The target is UPF0102 protein B5M48_01340, a bacterial protein, and the sequence used here may be just one domain of it.

Target sequence: MGFKRGEMLSKIEFGKLGEELAVAFLKREGCRIIEQNYKCLFGEIDIIARFKKTLIFAEVKTRHPSHLGLPQEAVDKRKQEQIAKTALHYLATHQLLKKPARFDVLSILVNPDGSKEVEWLKDAFPLPERYSY

Starting binder, a 72-residue minibinder: METITLKVKKRHIPDFDLLIANVQIQSGKSAFSAKYKEDPDSEDAELTVTYDGEKLTEFGSLILEAIIILSQ

Predicted starting complex, target first:
């Protein structure tokens, strides 16, 4: 079944497309996908992946053409804190607190002609400092 | 034994309970205990943790630090 002319993807379908593209992209780049849509009561994380020995907590931002001219690849501070708390909970409950980890953003632009542009913002914001010796 | 009192949102108690259980699995119940004091008129609860720093394992200590961070 082809996509009809003039029909726009729903918000939900658009988000799912972005996540599918992000997963495919990360796999092509050599990552192993560990989990998608991890949730706890502090928040949620779109993709948890591993590249070599590093855990990647990835936020996916899917953009519509109407967002052109807005440099909104950054995750605001409130969202950063939500993601960081959720990641900390994941690490603590899976005994991964000593593993190297970072936060990435995958910005997906879906153009009207169907072309897609993926930007991988590695280490996009810091993990909250943990107490250490 | 040391005692720390933390303010946590009531809605987050299930997640804190999981972390508390993991400290106890890592280090033993004699090394770590926790209790809540709730006020029915508040969105917050008091989480009091009691621990023996010499008995906590390294992972137990890291999870306790996570509990403290997440309560902030």
């Amino acid at each position: 079944m082809g996509f009809k002319r003039g029909e726009m993807l729903s918000k939900i379908e658009f988000g799912k497309l972005g996540e599918e593209l992000a997963v495919a992209f990360l796999k092509r780049e050599g990552c192993r996908i560990i989990e998608q849509n991890y949730k706890c009561l502090f928040g949620e994380i779109d993709i948890i992946a591993r590249f070599k020995k590093t855990l990647i907590f990835a936020e996916v931002k899917t953009r519509h053409p109407s967002h052109l001219g807005l440099p909104q690849e950054a995750v605001d501070k409130r969202k950063q804190e939500q993601i960081a708390k959720t990641a900390l909970h994941y690490l603590a409950t899976h005994q991964l607190l000593k593993k190297p980890a970072r936060f990435d953003v995958l910005s997906i632009l879906v153009n009207p002609d169907g072309s897609k542009e993926v930007e991988w913002l590695k280490d996009a914001f810091p993990l909250p400092e943990r107490y250490s010796y | 034994m040391e005692t720390i009192t933390l303010k946590v949102k009531k809605r987050h108690i299930p997640d804190f309970d999981l972390l508390i259980a993991n400290v106890q699995i890592q280090s033993g119940k004699s090394a770590f205990s926790a209790k809540y004091k709730e006020d029915p008129d508040s969105e917050d609860a008091e989480l009091t943790v009691t621990y023996d720093g010499e008995k906590l394992t390294e992972f137990g200590s890291l999870i306790l630090e996570a509990i403290i961070i997440l309560s902030q």

The site centres on a target helix bearing Lys85, Leu88, His89, Ala92 and Thr93. Around it lie target loops that contribute Leu41 and Phe42, Gln95 to Lys98, and Arg130 to Tyr133. The binder faces this surface with two helices.

The structures and binding outcomes described here are all computed, not measured. Each step makes one mutation in the reference, the best binder so far, and compares the two.

## Step 1: Leu70Phe

What does Leu70Phe, near the end of the binder's second helix, do to binding?

Prediction: A large loss. Leu70 rests against the target's Phe42, Lys85 and Leu88, whereas the phenylalanine variant cannot be placed reliably on the target. A rigid ring may fit this space poorly. The starting design remains the reference.

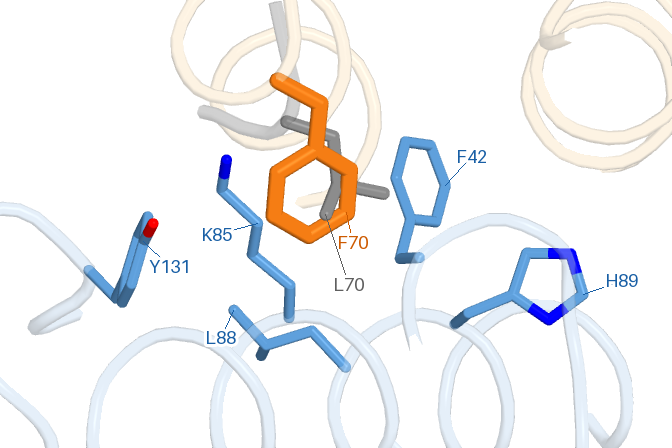
Leu70Phe, with the old side chain in gray, the new one in orange, and target Phe42, Lys85, Leu88, His89 and Tyr131 in blue. Dashes in these pictures mark polar contacts in a single prediction; some don't hold up in repeat predictions, and the text doesn't count them.

## Step 2: Ala66Lys

How does the binder fare with Ala66Lys, one turn earlier in that helix?

Prediction: It is expected to bind far worse. The small methyl group of Ala66 lies against target Leu88, and with lysine no dependable complex emerges. A long, charged side chain probably lacks both room and water at this close hydrophobic contact. Alanine stays.

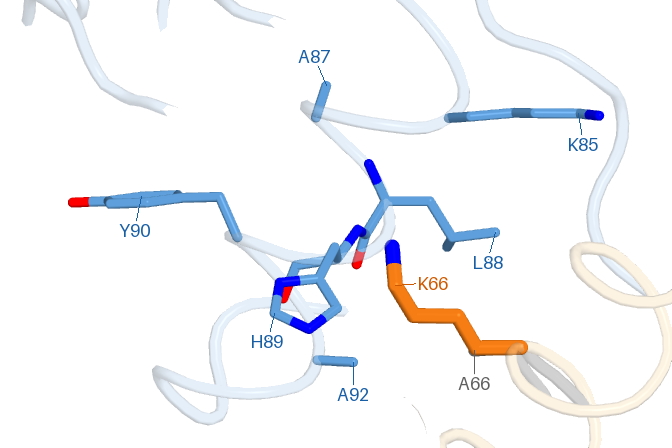
Ala66Lys overlaid on the earlier design's pose, with target residues including Lys85, Leu88, His89 and Ala92.

## Step 3: Glu58Leu

What follows from Glu58Leu, toward the other end of the second helix?

Prediction: Binding is modelled as much worse. Glu58 lies alongside target Lys98 and forms a salt bridge with it. Leucine cannot pair with that positive charge, which may be why the variant's position on the target becomes uncertain. The mutation is dropped.

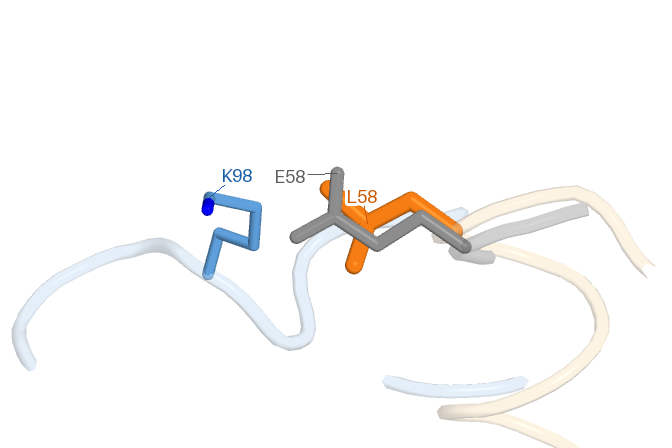
Glu58Leu beside target Lys98.

## Step 4: Leu70Ala

What happens when Leu70Ala shortens the binder's side chain at position 70?

Prediction: The result is a large predicted loss, with no trustworthy binding arrangement. Alanine is presumably too short to replace leucine's contacts with target Phe42, Lys85 and Leu88. Taken with step 1, this suggests a space that is particular about size. Leucine is retained.

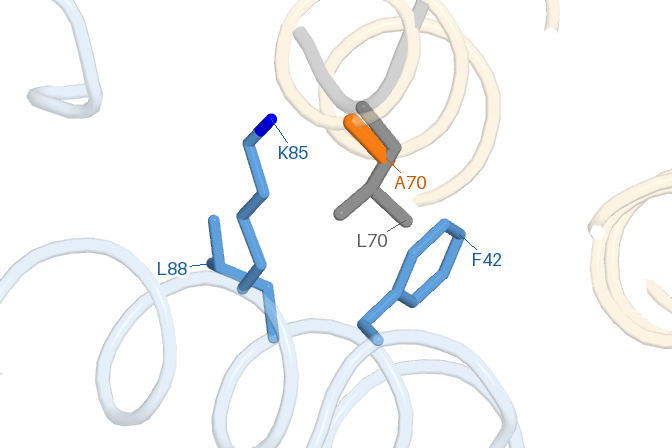
Leu70Ala with target Phe42, Lys85 and Leu88.

## Step 5: Asp15Glu

Does Asp15Glu, in the binder's first helix, change binding?

Prediction: Yes, the variant is predicted to bind better. Asp15 touches target Leu41, Phe42 and His89 and hydrogen-bonds to the Leu41 backbone. Glutamate keeps all of this, while also reaching target Cys40 and hydrogen-bonding to His89. Its extra methylene seems to let the same acidic group link the target's loop and helix. This design becomes the reference.

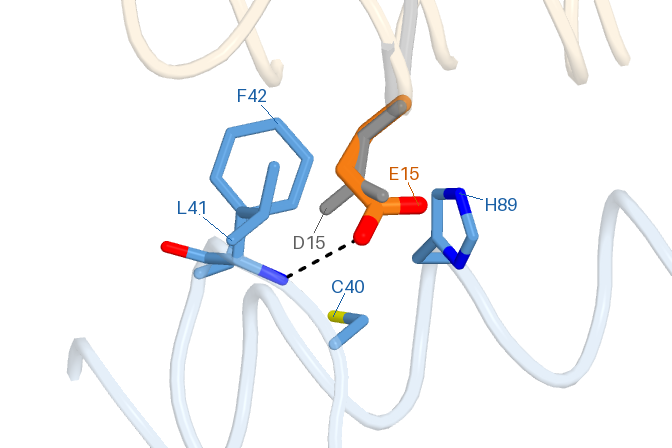
Asp15Glu among target Cys40, Leu41, Phe42 and His89.

## Step 6: Glu65Arg

What is the effect of Glu65Arg, a charge reversal in the second helix?

Prediction: A gain. Both side chains only graze target Tyr133, and binder Gln72 loses a contact with target Arg130, so the contacts do not account for the improvement. Arg65 is carried forward along with Glu15.

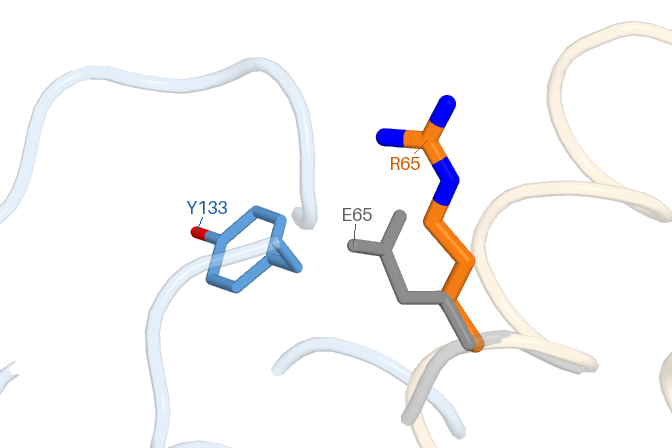
Glu65Arg near target Tyr133.

## Step 7: Glu15Leu

How does Glu15Leu, which makes this first-helix position nonpolar, compare with the reference?

Prediction: It is expected to bind far worse. Leucine still meets target Leu41, Phe42 and His89, and its backbone hydrogen-bonds to His89. However, the bond to the Leu41 backbone and the Cys40 contact disappear, and binder His12 and Pro14 lose touch with Leu41. The carboxylate appears to hold this target loop against the binder. Glu15 stays.

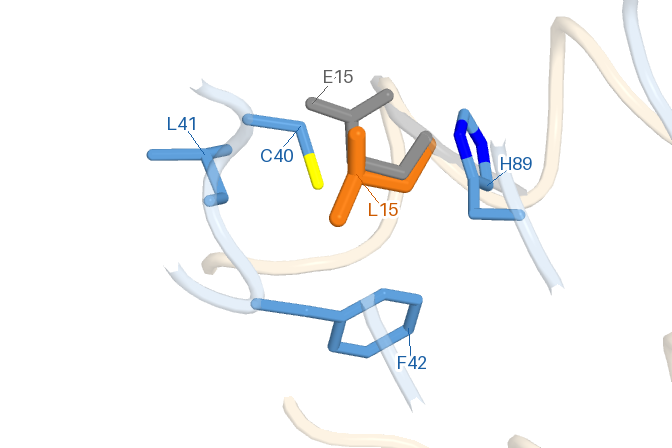
Leucine from Glu15Leu, shown with target Cys40, Leu41, Phe42 and His89.

## Step 8: Leu70Met

What comes of Leu70Met, which puts an unbranched hydrophobic chain in the second helix?

Prediction: A large loss is computed. Methionine keeps leucine's contacts with target Phe42, Lys85 and Leu88 and adds His89, while binder Ile69 trades target Tyr133 for Arg130. These changes offer no clear explanation. Since phenylalanine and alanine also fare badly, leucine's branched shape may be what matters. The reference is unchanged.

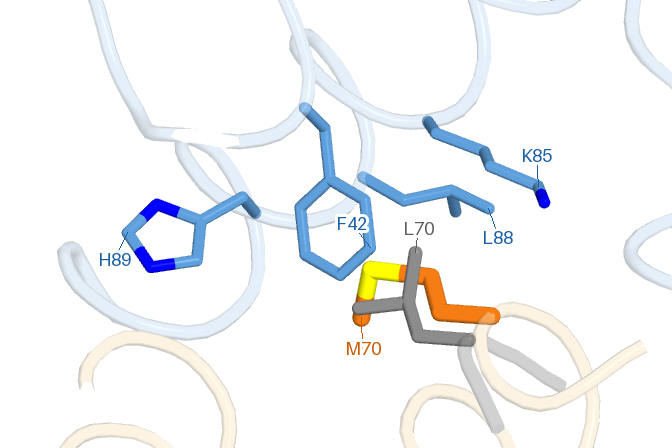
Leu70Met with target Phe42, Lys85, Leu88 and His89.

## Step 9: Glu58Tyr

How does the binder respond to Glu58Tyr in its second helix?

Prediction: It is modelled to bind worse. Tyrosine still lies against target Lys98, but the salt bridge is gone. Both uncharged replacements tried here lose ground, which suggests that the charge pairing adds something that touching the lysine does not. Glu58 is kept.

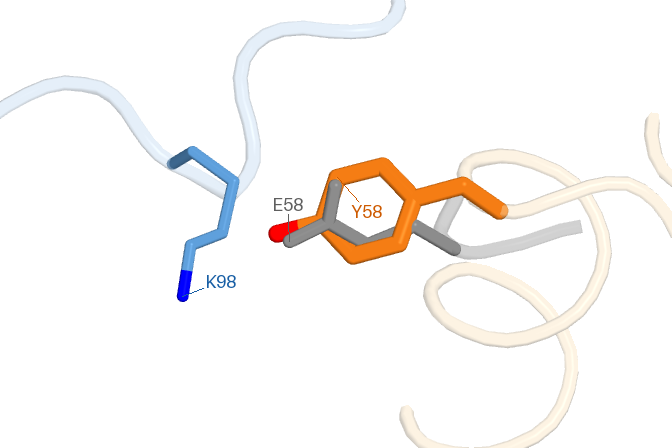
Glu58Tyr next to target Lys98.

## Step 10: Leu18Trp

What does Leu18Trp do in the binder's first helix?

Prediction: It brings a large predicted loss. Leu18 sits against target Thr93, whereas tryptophan, for all its size, only brushes Thr93 and His89. The broad indole ring probably cannot settle onto this part of the target helix. The mutation is set aside.

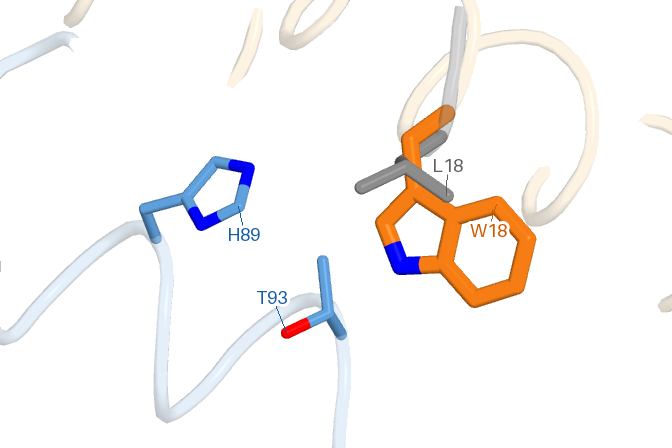
Leu18Trp with target His89 and Thr93.

## Step 11: Leu18Tyr

And what of Leu18Tyr at the same position?

Prediction: A loss, though a milder one than with tryptophan. Tyrosine keeps the contact with target Thr93 and adds His89. Elsewhere, binder Leu62 meets target Tyr133, and the backbones of Leu62 and Ala66 hydrogen-bond to it. These additions leave the loss unexplained, though both trials at position 18 hint that an aliphatic chain suits it better than a ring. Leu18 remains.

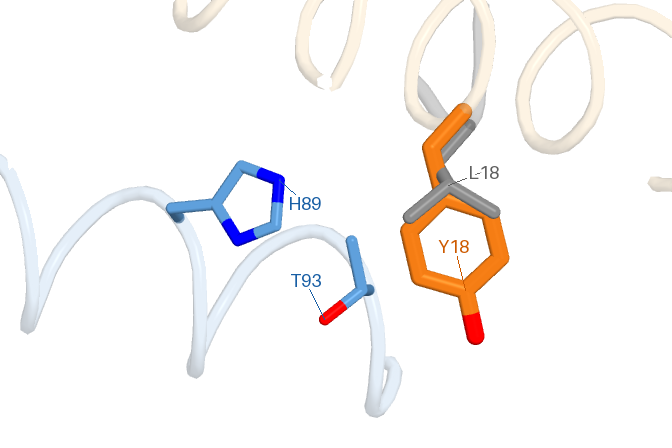
Leu18Tyr alongside target His89 and Thr93.

## Step 12: Phe59Met

Where does Phe59Met, in the second helix, leave the binder?

Prediction: It is expected to bind better. Phe59 contacts target Gln95 and Lys98, and methionine reaches Leu97 as well. In the binder's first helix, Leu19 and Asn22 also come to rest on target Thr93. A flexible hydrophobic chain may follow this loop more closely than a ring, letting both helices settle. Met59 joins the reference.

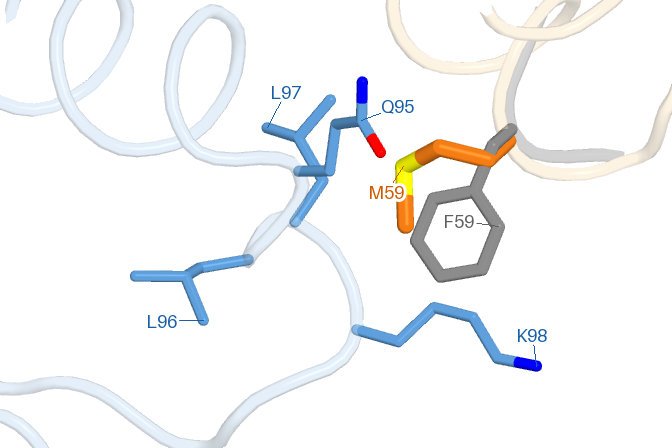
Phe59Met with target Gln95, Leu96, Leu97 and Lys98.

## Step 13: Met59Gln

What happens with Met59Gln, which puts a polar side chain of similar length there?

Prediction: Computed binding falls sharply. Glutamine loses methionine's contacts with target Leu97 and Lys98 and scarcely reaches Gln95. Binder Leu19 and Asn22 leave target Thr93, and Asn22 loses its hydrogen bond to Gln95, although the backbone of binder Gln72 gains one to target Lys85. Position 59 apparently needs a nonpolar side chain, and methionine is retained.

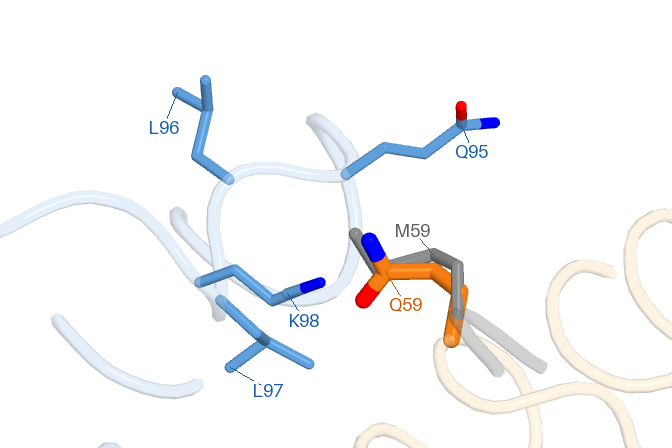
Met59Gln beside the target stretch from Gln95 to Lys98.

## Step 14: Glu15Lys

How does Glu15Lys, a charge reversal in the first helix, affect binding?

Prediction: A large loss. Lysine touches target Cys40, Leu41 and His89, and its backbone bonds to His89, but it gives up Phe42 and the hydrogen bond to the Leu41 backbone. Contacts shift along the binder helix too: Pro14 leaves target Leu41, and Asn22 bonds to the backbones of target Ala92 and Thr93 instead of to Gln95. As with leucine, the likely cause is a side chain that cannot accept hydrogen bonds. Glu15 stays.

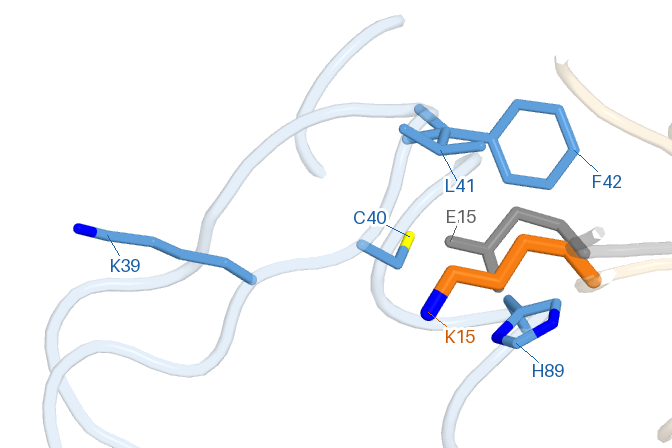
Glu15Lys among target Lys39, Cys40, Leu41, Phe42 and His89.

## Step 15: Gln72Met

Does Gln72Met, at the binder's C-terminus, alter binding?

Prediction: There is no appreciable change. Either side chain makes only glancing contact with target Arg130, so there is probably little for a hydrophobic group to bury. A new contact between binder Ile63 and target Leu97 brings no evident benefit. The reference keeps Gln72.

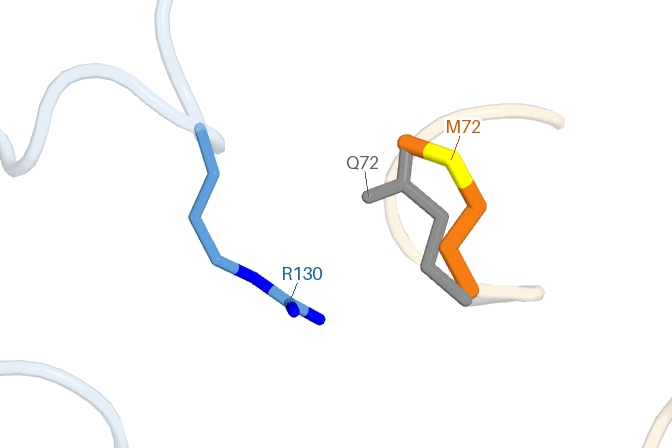
Gln72Met near target Arg130.

## Step 16: Asn22Glu

What results from Asn22Glu in the first helix?

Prediction: Binding is expected to stay about the same. Like asparagine, glutamate touches target Thr93 and hydrogen-bonds to Gln95. It also lies more fully against Gln95, but binder Gln26 loses its contact and hydrogen bond with that residue. The two effects may cancel, and the mutation is not adopted.

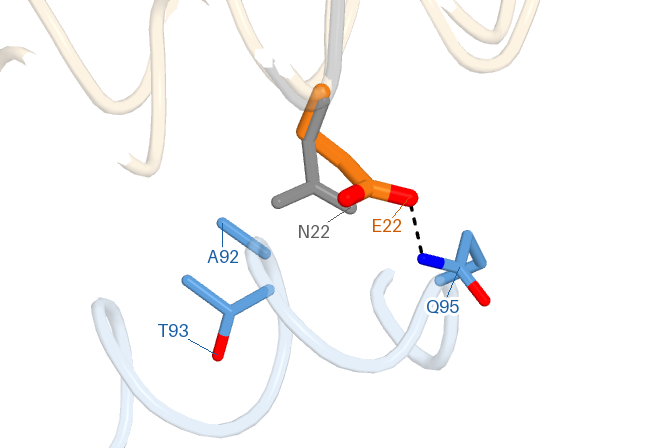
Asn22Glu with target Ala92, Thr93 and Gln95.

## Step 17: Gln72Glu

How does the binder fare when Gln72Glu makes its terminal side chain acidic?

Prediction: It is modelled to bind worse. The residue swaps a faint contact with target Arg130 for an equally faint one with Lys85, forming no salt bridge. Binder Ile63 gains target Leu97, as in step 15, but binder Ile69 loses target Tyr133. That lost contact may contribute, though the cause is unclear. Gln72 remains.

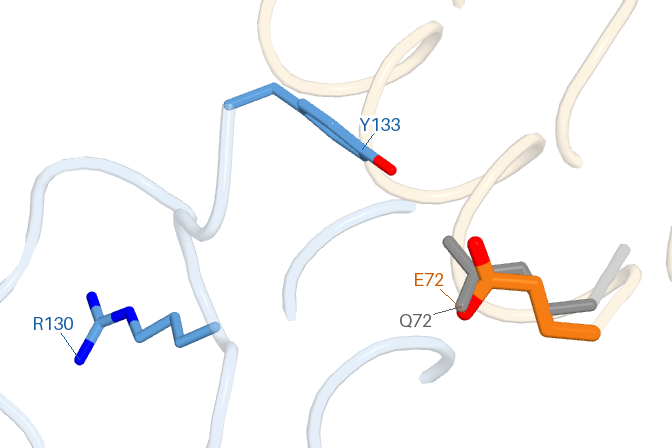
Gln72Glu with target Arg130 and Tyr133.

## Step 18: Gln26His

What is the effect of Gln26His, farther along the first helix?

Prediction: A loss. Gln26 both touches target Gln95 and hydrogen-bonds to it, while histidine keeps only the touch. Its stiffer ring probably cannot position a bonding atom as the flexible amide does. Glutamine is kept.

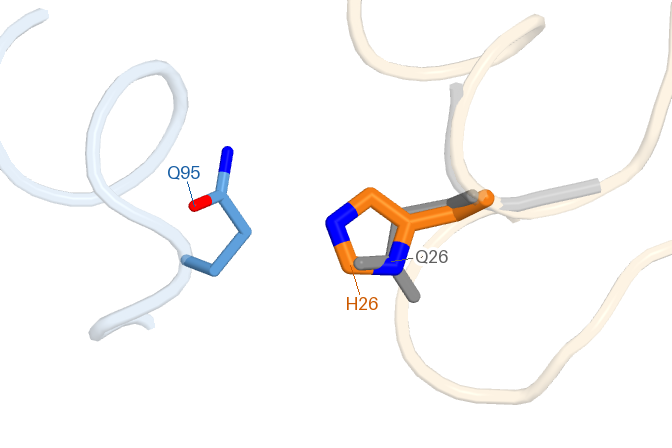
Gln26His beside target Gln95.

## The resulting design

The best design is the one from step 12, carrying Asp15Glu/Phe59Met/Glu65Arg. It is predicted to bind far better than the starting binder, and its interface is modelled with confidence.

Final sequence: METITLKVKKRHIPEFDLLIANVQIQSGKSAFSAKYKEDPDSEDAELTVTYDGEKLTEMGSLILRAIIILSQ

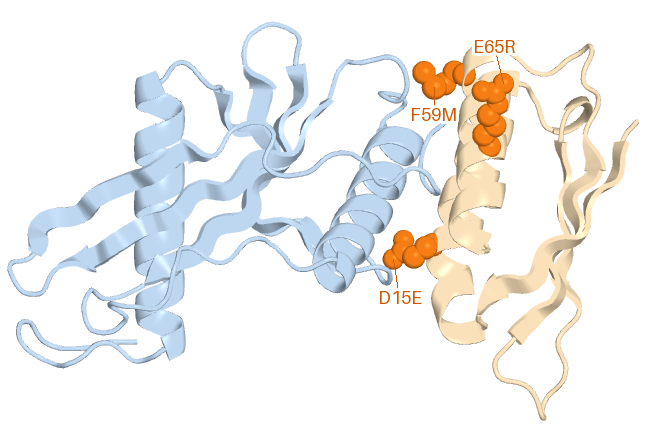
The whole final complex, with the target in pale blue, the binder in pale orange and the Asp15Glu/Phe59Met/Glu65Arg side chains as orange spheres.

## What this target wants from a binder

On the binder's first helix, the predictions favor an acid at position 15, with glutamate best able to bond to both the target's Leu41 backbone and His89. They also favor leucine at 18 against target Thr93, and glutamine at 26 to hydrogen-bond with target Gln95.

On the second helix, they favor glutamate at 58 to pair with target Lys98, and flexible, nonpolar methionine at 59 along the same loop. Small alanine suits position 66 opposite target Leu88, and leucine suits 70, among target Phe42, Lys85, Leu88 and His89. Arginine is preferred to glutamate at 65 for reasons the contacts do not reveal. Binder His12, Pro14, Phe16, Leu19, Leu62, Ile63 and Ile69 also line the interface, but no step tests them. Position 22 tolerates glutamate, and 72 tolerates methionine.

The predictions argue against removing the acid at 15 or 58, and against aromatic rings at 18, histidine at 26, glutamine at 59, lysine at 66 and glutamate at 72. Even hydrophobic replacements for Leu70 are disfavored. Added contact alone is a poor guide here, since predicted binding seems to depend more on matching shape and preserving specific polar bonds.